The target, a phospholipase C/D domain-containing protein from Pseudomonas leptonychotis: MRSNSNGKLSSNEETYNELMLWIENTYKVAIGDIPINTTRKETYFDKYFGNVGCGINSKESGTKECQVVDVFDMKRKYRSLPDGETAIQYIAAGSIAHIIQDSFSASHVKRVGGIGDIVEFYQYLGEDEHCRSDAALSKNKKSIDAAKVATAKFLSLIKHKKEWARAKPELESIFKMDSNAKVASSP

The starting design, a 65-residue minibinder: DSDDDDDLDEDVREAEDIVDEMFELWEEFQKKHPGDFSPAGHVDNEKNYDFLELLADVIKVYFEL

Predicted structure:
């Protein structure tokens, strides 16, 4: 039985589902399957920015529909560059790579044996972020090595622009939840 | 050493240098910003976005050699 898990198994499933949806849509941005000029309301990303205009630095009043680029160009510095779309694609890839890094940090995620299936997310997503800096990534070589292997596999998918259908099983494997993490908490 | 055979871990070997650099950047960034760091890598946090820009630069160099 997981103490502190009143609703946490449901919270773990919610976190996993949100994580995989973010990863799927961001992966598609990273390989160009979702063009950066796509209207945001037509994509998954409207969930995060739907009622707040065109992102963090938007001061405009709906003169244009917000686009996917408004999610990934927070400082509005890449979209007008000759290679701006590619730069945004690399930022999207970086988001996923960092998520993988964090998923092997014991301060953010509990894994079986430190490197296995996920037992618990410690407020991995959302506004309830609590800095849990107790575990140092650099102090656990097994976790670092596992994170590097997972990251390298991901980068290979992006470099070869593998379709999401080919990438999905690999990413699901990286974030696979332990069967006990999915079981409802005892009352 | 069969677990490290080239045929089994080609992806790791092809990206080894870039992955090492990404983890070095992570360590250095955490030293400068202990406790400010978003755990999820989302783009809506300014500190996290700054780190994502660093990662993107590394990815760009590696992929566009």
């Amino acid at each position: 039985m997981r103490s502190n898990s009143n609703g946490k198994l449901s919270s773990n499933e919610e976190t996993y589902n949100e994580l995989m949806l973010w990863i799927e849509n961001t992966y598609k941005v990273a390989i160009g399957d979702i063009p950066i000029n796509t209207t945001r309301k037509e994509t998954y990303f409207d969930k995060y920015f739907g009622n707040v205009g065109c992102g963090i630095n938007s001061k405009e009043s709906g003169t244009k529909e917000c686009q996917v680029v408004d999610v990934f160009d927070m400082k509005r510095k890449y979209r007008s560059l000759p290679d701006g779309e590619t730069a945004i694609q690399y930022i999207a890839a970086g988001s996923i790579a960092h998520i993988i890094q964090d998923s092997f940090s014991a301060s953010h995620v509990k894994r079986v044996g430190g490197i296995g299936d996920i037992v618990e997310f410690y407020q991995y997503l959302g506004e309830d972020e609590h800095c849990r800096s107790d575990a140092a990534l650099s102090k656990n070589k097994k976790s670092i090595d596992a994170a590097k292997v997972a990251t390298a596999k991901f980068l290979s998918l992006i470099k070869h622009k593998k379709e999401w259908a080919r990438a999905k099983p690999e990413l699901e494997s990286i974030f696979k939840m332990d069967s006990n993490a999915k079981v409802a908490s005892s009352p | 050493d069969s677990d490290d055979d080239d045929d089994l871990d080609e992806d790791v070997r092809e990206a080894e240098d870039i992955v090492d650099e990404m983890f070095e950047l992570w360590e250095e960034f955490q030293k400068k910003h202990p406790g400010d760091f978003s755990p999820a890598g989302h783009v809506d946090n300014e500190k996290n976005y700054d780190f994502l820009e660093l990662l993107a630069d590394v990815i760009k160099v590696y992929f566009e050699l």

The site was largely helical. The binder's first helix lay against target Gln101 and the stretch from Ala147 to Ser156. Its second helix covered target Tyr90 to His98 and formed salt bridges with target Lys75 and Lys77, while the connecting loop reached target Trp22 and Phe72.

All structures and outcomes here were predicted, and none came from a measurement. Each round mutated the best binder so far, called the parent.

Round 1 combined Asp20→Gln and Glu53→Leu, and computed binding stayed about level. In the first helix, Gln20 replaced a salt bridge to target Lys148 with a hydrogen bond. In the second, Leu53 gave up the salt bridges to target Lys75 and Lys77 and a hydrogen bond to Tyr78, resting against target Tyr78 and Ile91. Nonpolar contact may have offset the lost charge pairs. Neither mutation was kept.

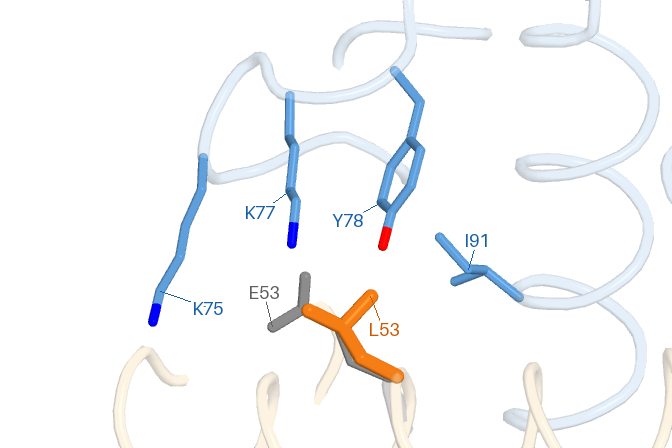
Glu53→Leu, with the old side chain in gray, the new one in orange, and target Lys75, Lys77, Tyr78 and Ile91 in blue. Throughout, dashed lines are the polar contacts of just the one model drawn; the discussion ignores those that don't recur across predictions.

Round 2 tried Glu46→Pro, which was predicted to boost binding. Both side chains touched target Met74, but the binder's loop gained contacts, Phe37 with target Thr15 and Pro39 with target Glu18. Proline restricts the backbone and often suits the start of a helix, so here it may have steadied the junction between loop and second helix. This design became the parent.

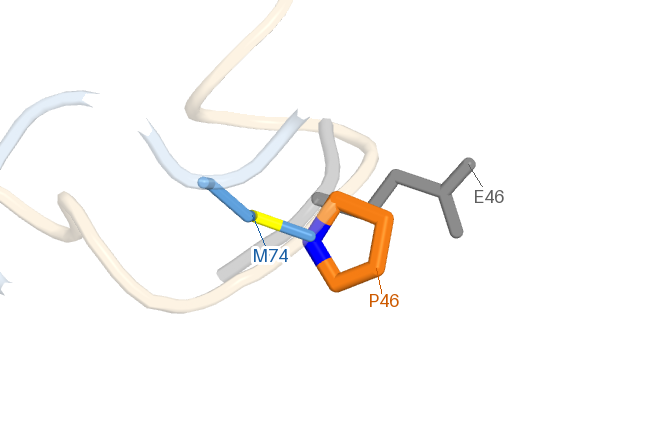
Glu46→Pro beside target Met74.

In round 3, Phe23→Leu with Tyr49→Glu gave much lower predicted affinity. In the first helix, Leu23 no longer reached target Ala147 and Thr151. In the second, Glu49 lost the tyrosine's contacts with target Phe72 and Ile91. It hydrogen-bonded to the target backbone at Met74 and Lys75, but brought a negative charge near target Asp73. Lost packing and repulsion could both have contributed, and the pair was discarded.

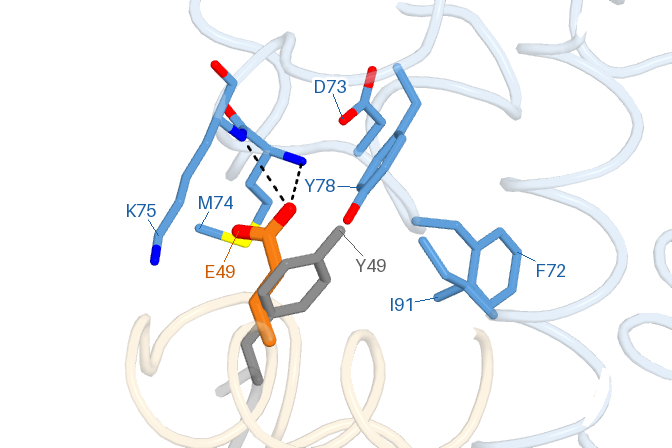
Tyr49→Glu among target Phe72, Asp73, Met74, Lys75 and Ile91.

Round 4 introduced Gln30→Glu and Val43→Ile, and computed binding went up. Glu30, in the first helix, retained a hydrogen bond to target His108 and added one to Ser107, despite lying near the target's acidic Asp102. In the loop, the larger Ile43 met target Trp22 and Phe72, as valine had. Binder Asp36 and Asn48 also gained hydrogen bonds to target His108 and His98, respectively. Either the richer polar network or a snugger nonpolar fit could explain the gain, and both mutations passed into the new parent.

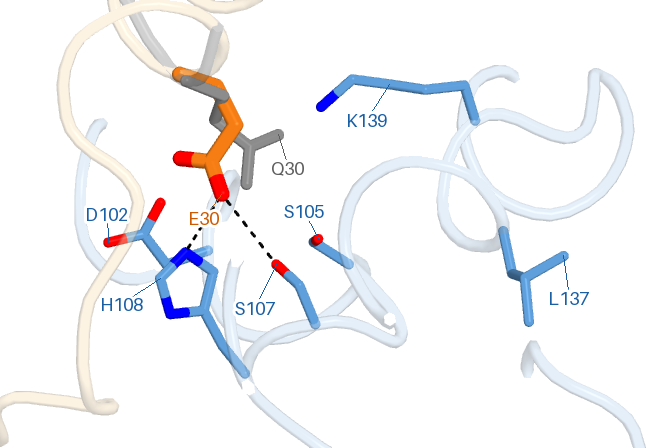
Gln30→Glu near target Asp102, Ser107 and His108.

Leu55→Tyr, in round 5, was inferior by the score. This second-helix position still touched target Gly94 and His98, and now reached Ala97 and hydrogen-bonded to Gln101. However, binder Met22 and Phe23 both lost contact with target Thr151, and binder Phe51 with target His98. The bulky ring probably won its contacts by displacing its neighbours, and leucine stayed.

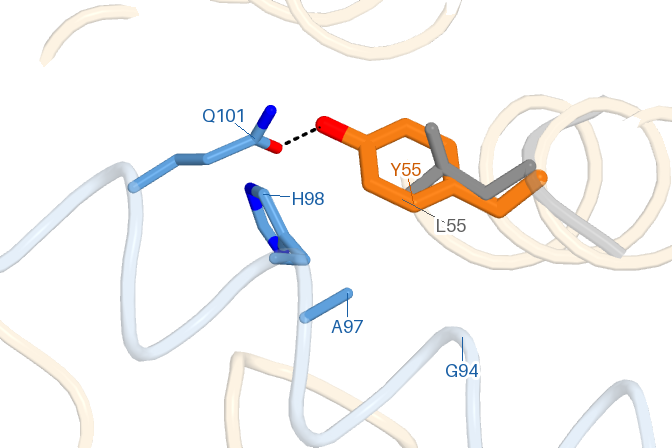
Leu55→Tyr with target Gly94, Ala97, His98 and Gln101.

Round 6 paired Trp26→Arg with Leu52→Val, and computed binding went down. In the first helix, Arg26 turned a hydrogen bond with target Asp102 into a salt bridge but lost the ring's contact with target Ser105. In the second, Val52 added target Ile91 and Gly94 to the existing Ser95 and His98 contacts. Binder Met22 and Phe23 again came away from target Thr151, suggesting a less well seated first helix. The parent was retained.

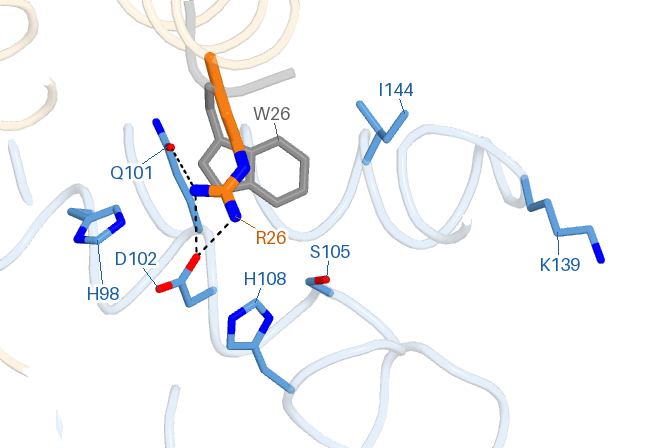
Trp26→Arg beside target Gln101, Asp102 and Ser105.

The loop mutations of round 7, Asp36→Ile and Asp44→Gly, were predicted to diminish binding. Asp36 had lain against target Gln123 and Tyr124, with hydrogen bonds to His108 and the Tyr124 backbone, whereas isoleucine only grazed that patch. Position 44 made little contact either way, although glycine could have loosened the loop. Neither was adopted.

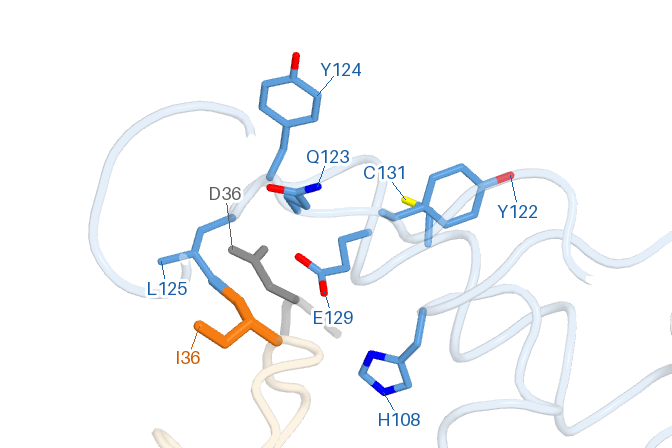
Asp36→Ile near target His108, Tyr122, Gln123 and Tyr124.

Round 8 tested Asn45→Pro, and predicted affinity was lower. Proline sat more closely against target Met74, but further back in the loop, Asp36 lost its backbone hydrogen bond to target His108 and Phe37 left target Thr15. A constraint that suited helical position 46 apparently distorted the loop one residue earlier, and it was dropped.

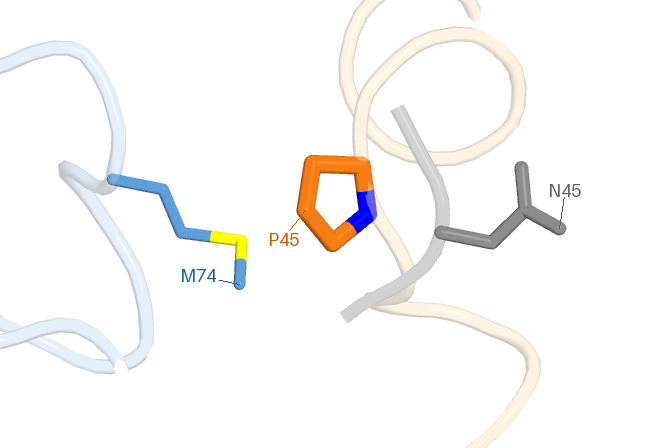
Asn45→Pro beside target Met74.

With His42→Met in round 9, computed binding fell. The loop histidine had hardly engaged the target, while methionine reached target His98 and Ile99. Meanwhile, binder Glu30 lost its hydrogen bond to target Ser107, and binder Asp36 those to target His108 and Tyr124. The new nonpolar contact seemingly pulled the loop away from more useful polar ones, so histidine remained.

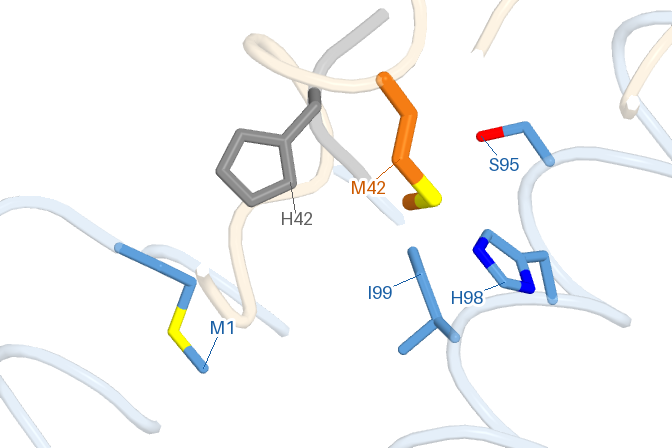
His42→Met with target Met1, Ser95, His98 and Ile99.

Round 10 made Phe23→Leu alone, which was inferior to the parent by the score. Phenylalanine had spanned target Gln101, Ile144, Ala147, Lys148 and Thr151, and leucine held only Gln101 and Lys148. Both side chains are hydrophobic, so the ring's reach and flat shape were probably what mattered. Phe23 was kept.

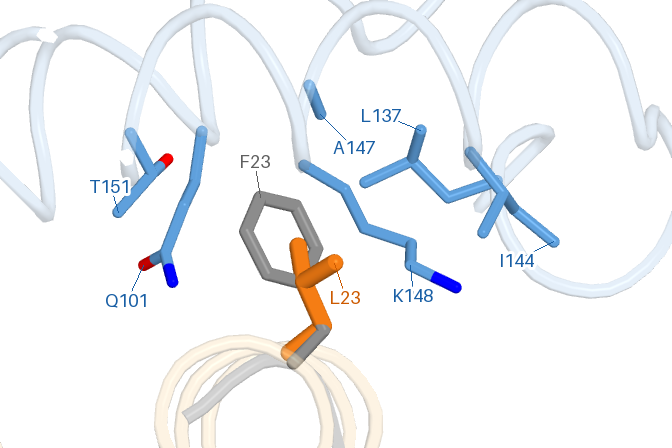
Phe23→Leu among target Gln101, Ile144, Ala147, Lys148 and Thr151.

Round 11 joined Trp26→Arg to Asp36→Ile, and predicted affinity dropped. Arg26 paired with target Asp102 and hydrogen-bonded to target His98 and Gln101, but Ile36 found no stable partner and the binder shifted on the target. The arginine's new bonds apparently could not make up for the original anchors, and the parent stood.

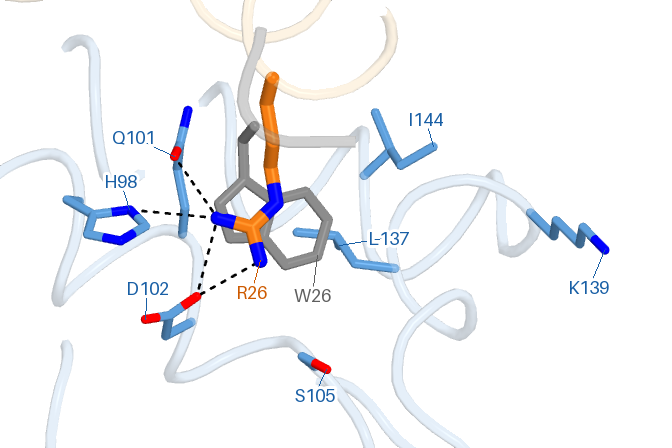
Trp26→Arg with target His98, Gln101, Asp102 and Leu137.

Tyr49→Asn, in round 12, was predicted to diminish binding. Tyrosine had hydrogen-bonded to the backbone of target Phe72 and covered target Phe72 through Lys75 as well as Ile91. The short amide reached only Met74. Since asparagine is neutral, this suggested that losing the tyrosine was costly even without the repulsion seen with glutamate. The mutation was set aside.

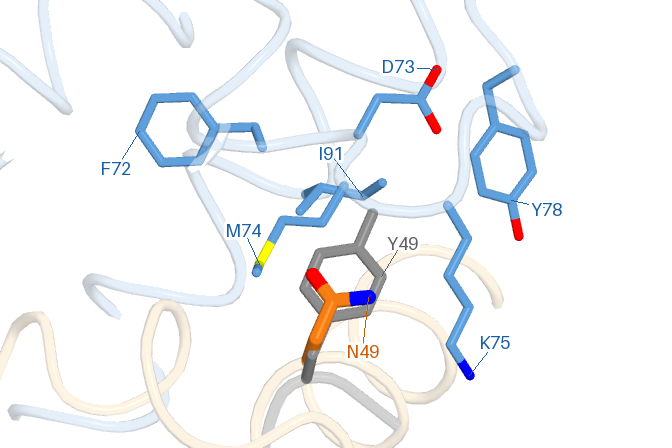
Tyr49→Asn among target Phe72, Asp73, Met74, Lys75 and Ile91.

Round 13 combined Asp36→Ile and Asn45→Pro, and computed binding went down steeply. The binder moved, leaving Ile36 without lasting contact and Pro45 against target Trp22 instead of Met74. Binder Phe23 lost target Ile144 and Thr151, so disturbing the loop at both places appeared to unsettle the first helix too. Neither change was carried forward.

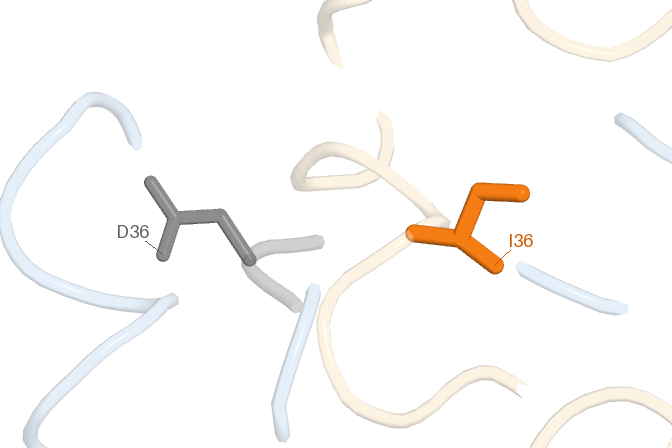
Asp36→Ile, with the old binder laid onto the new pose and no target residue near enough to draw.

In round 14, Trp26→Arg with His42→Met was far inferior by the score. Arg26 again formed its salt bridge to target Asp102, but the tryptophan's contacts with target Gln101 and Ser105 were gone. In the altered pose, Met42 merely brushed target Trp22. The pair was rejected, though arginine's own share was uncertain because it was never tested alone.

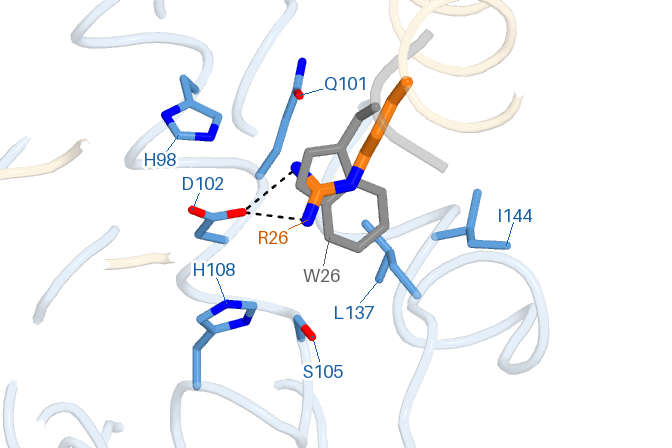
Trp26→Arg near target Gln101, Asp102, Ser105 and Leu137.

Round 15 brought together Phe23→Leu and Asp36→Ile, and predicted affinity was much lower. The binder could not be placed reliably, so no new contacts could be read. Weakening the first helix's packing and the loop's hydrogen bonds at once was a plausible cause. The parent was unchanged.

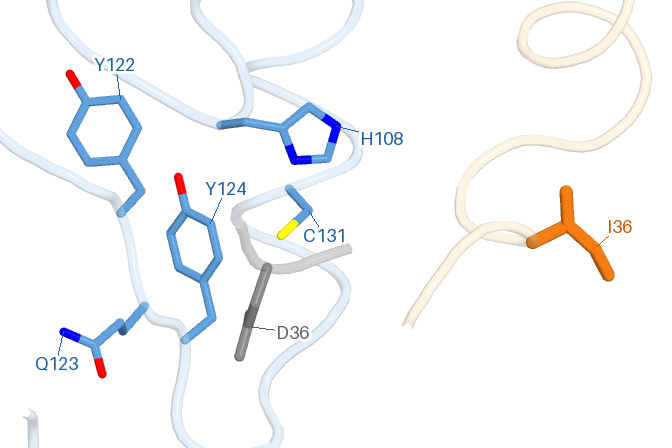
Asp36→Ile, with the variant laid onto the parent's pose near target His108, Tyr122, Gln123 and Tyr124.

Glu53→Phe, in round 16, was predicted to diminish binding greatly. The ring still touched target Tyr78 and Ile91, but the salt bridges to target Lys75 and Lys77 and the hydrogen bond to Tyr78 disappeared. Leucine had lost the same bonds in round 1 with little net effect, albeit alongside another mutation and in an earlier parent. The ring's bulk may therefore have mattered, especially as binder Asn48 and Leu52 also lost contacts. Glutamate stayed.

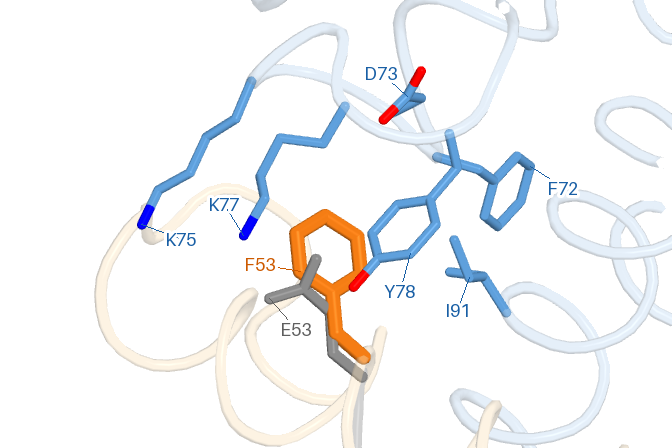
Glu53→Phe with target Lys75, Lys77, Tyr78 and Ile91.

Round 17 tried Leu52→Phe, and computed binding declined. Phenylalanine kept target Ser95 and His98 and added Gly94, yet binder Glu30 and Asp36 lost hydrogen bonds to target Ser107 and His108, respectively. A larger group against this target helix may have nudged the rest of the interface out of place. It was not kept.

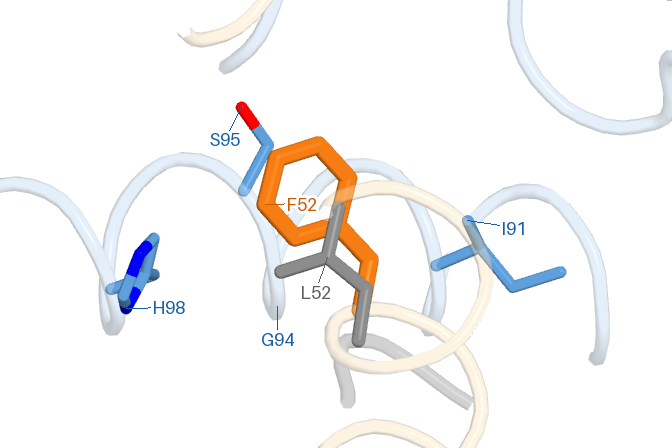
Leu52→Phe beside target Ile91, Gly94, Ser95 and His98.

The best design overall came from round 4 and carried Gln30→Glu, Val43→Ile and Glu46→Pro. It was superior to the start by the score, and its interface was modelled with confidence.

Its sequence: DSDDDDDLDEDVREAEDIVDEMFELWEEFEKKHPGDFSPAGHIDNPKNYDFLELLADVIKVYFEL

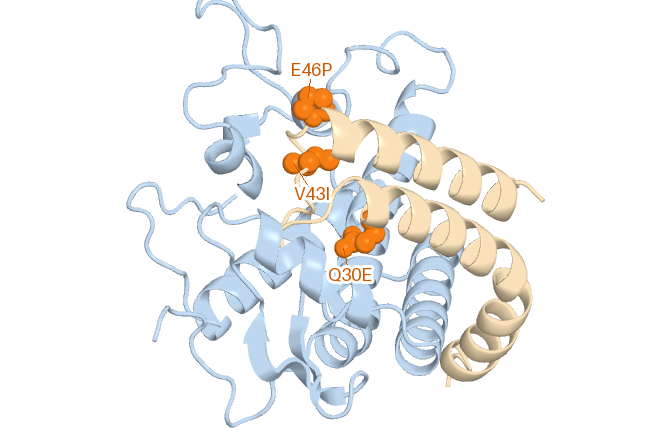
The final complex, with the target in pale blue, the binder in pale orange and the side chains that differ from the start as orange spheres.

Against this target, the predictions favored aromatic anchors on both binder helices: Phe23 between target Gln101 and Thr151, Tyr49 across target Phe72 to Lys75, and, less certainly, Trp26 beside target Gln101 and Ser105. They preferred medium-sized leucines at binder positions 52 and 55, facing target Gly94 to His98. Binder Glu53 suited target Lys75 and Lys77, although leucine there was tolerated in one pairing.

Around the binder's loop, they favored Pro46 at the start of the second helix, Glu30 and Ile43 as a pair, and the hydrogen bonds from Glu30 and Asp36 to target Ser107, His108 and Tyr124. Binder Phe37 also made extensive contacts, but was never varied. The changes to avoid were shrinking the aromatic anchors, placing rings at binder positions 52, 53 or 55, and loop mutations such as Met42 or Pro45, which gained a local contact while established hydrogen bonds were lost.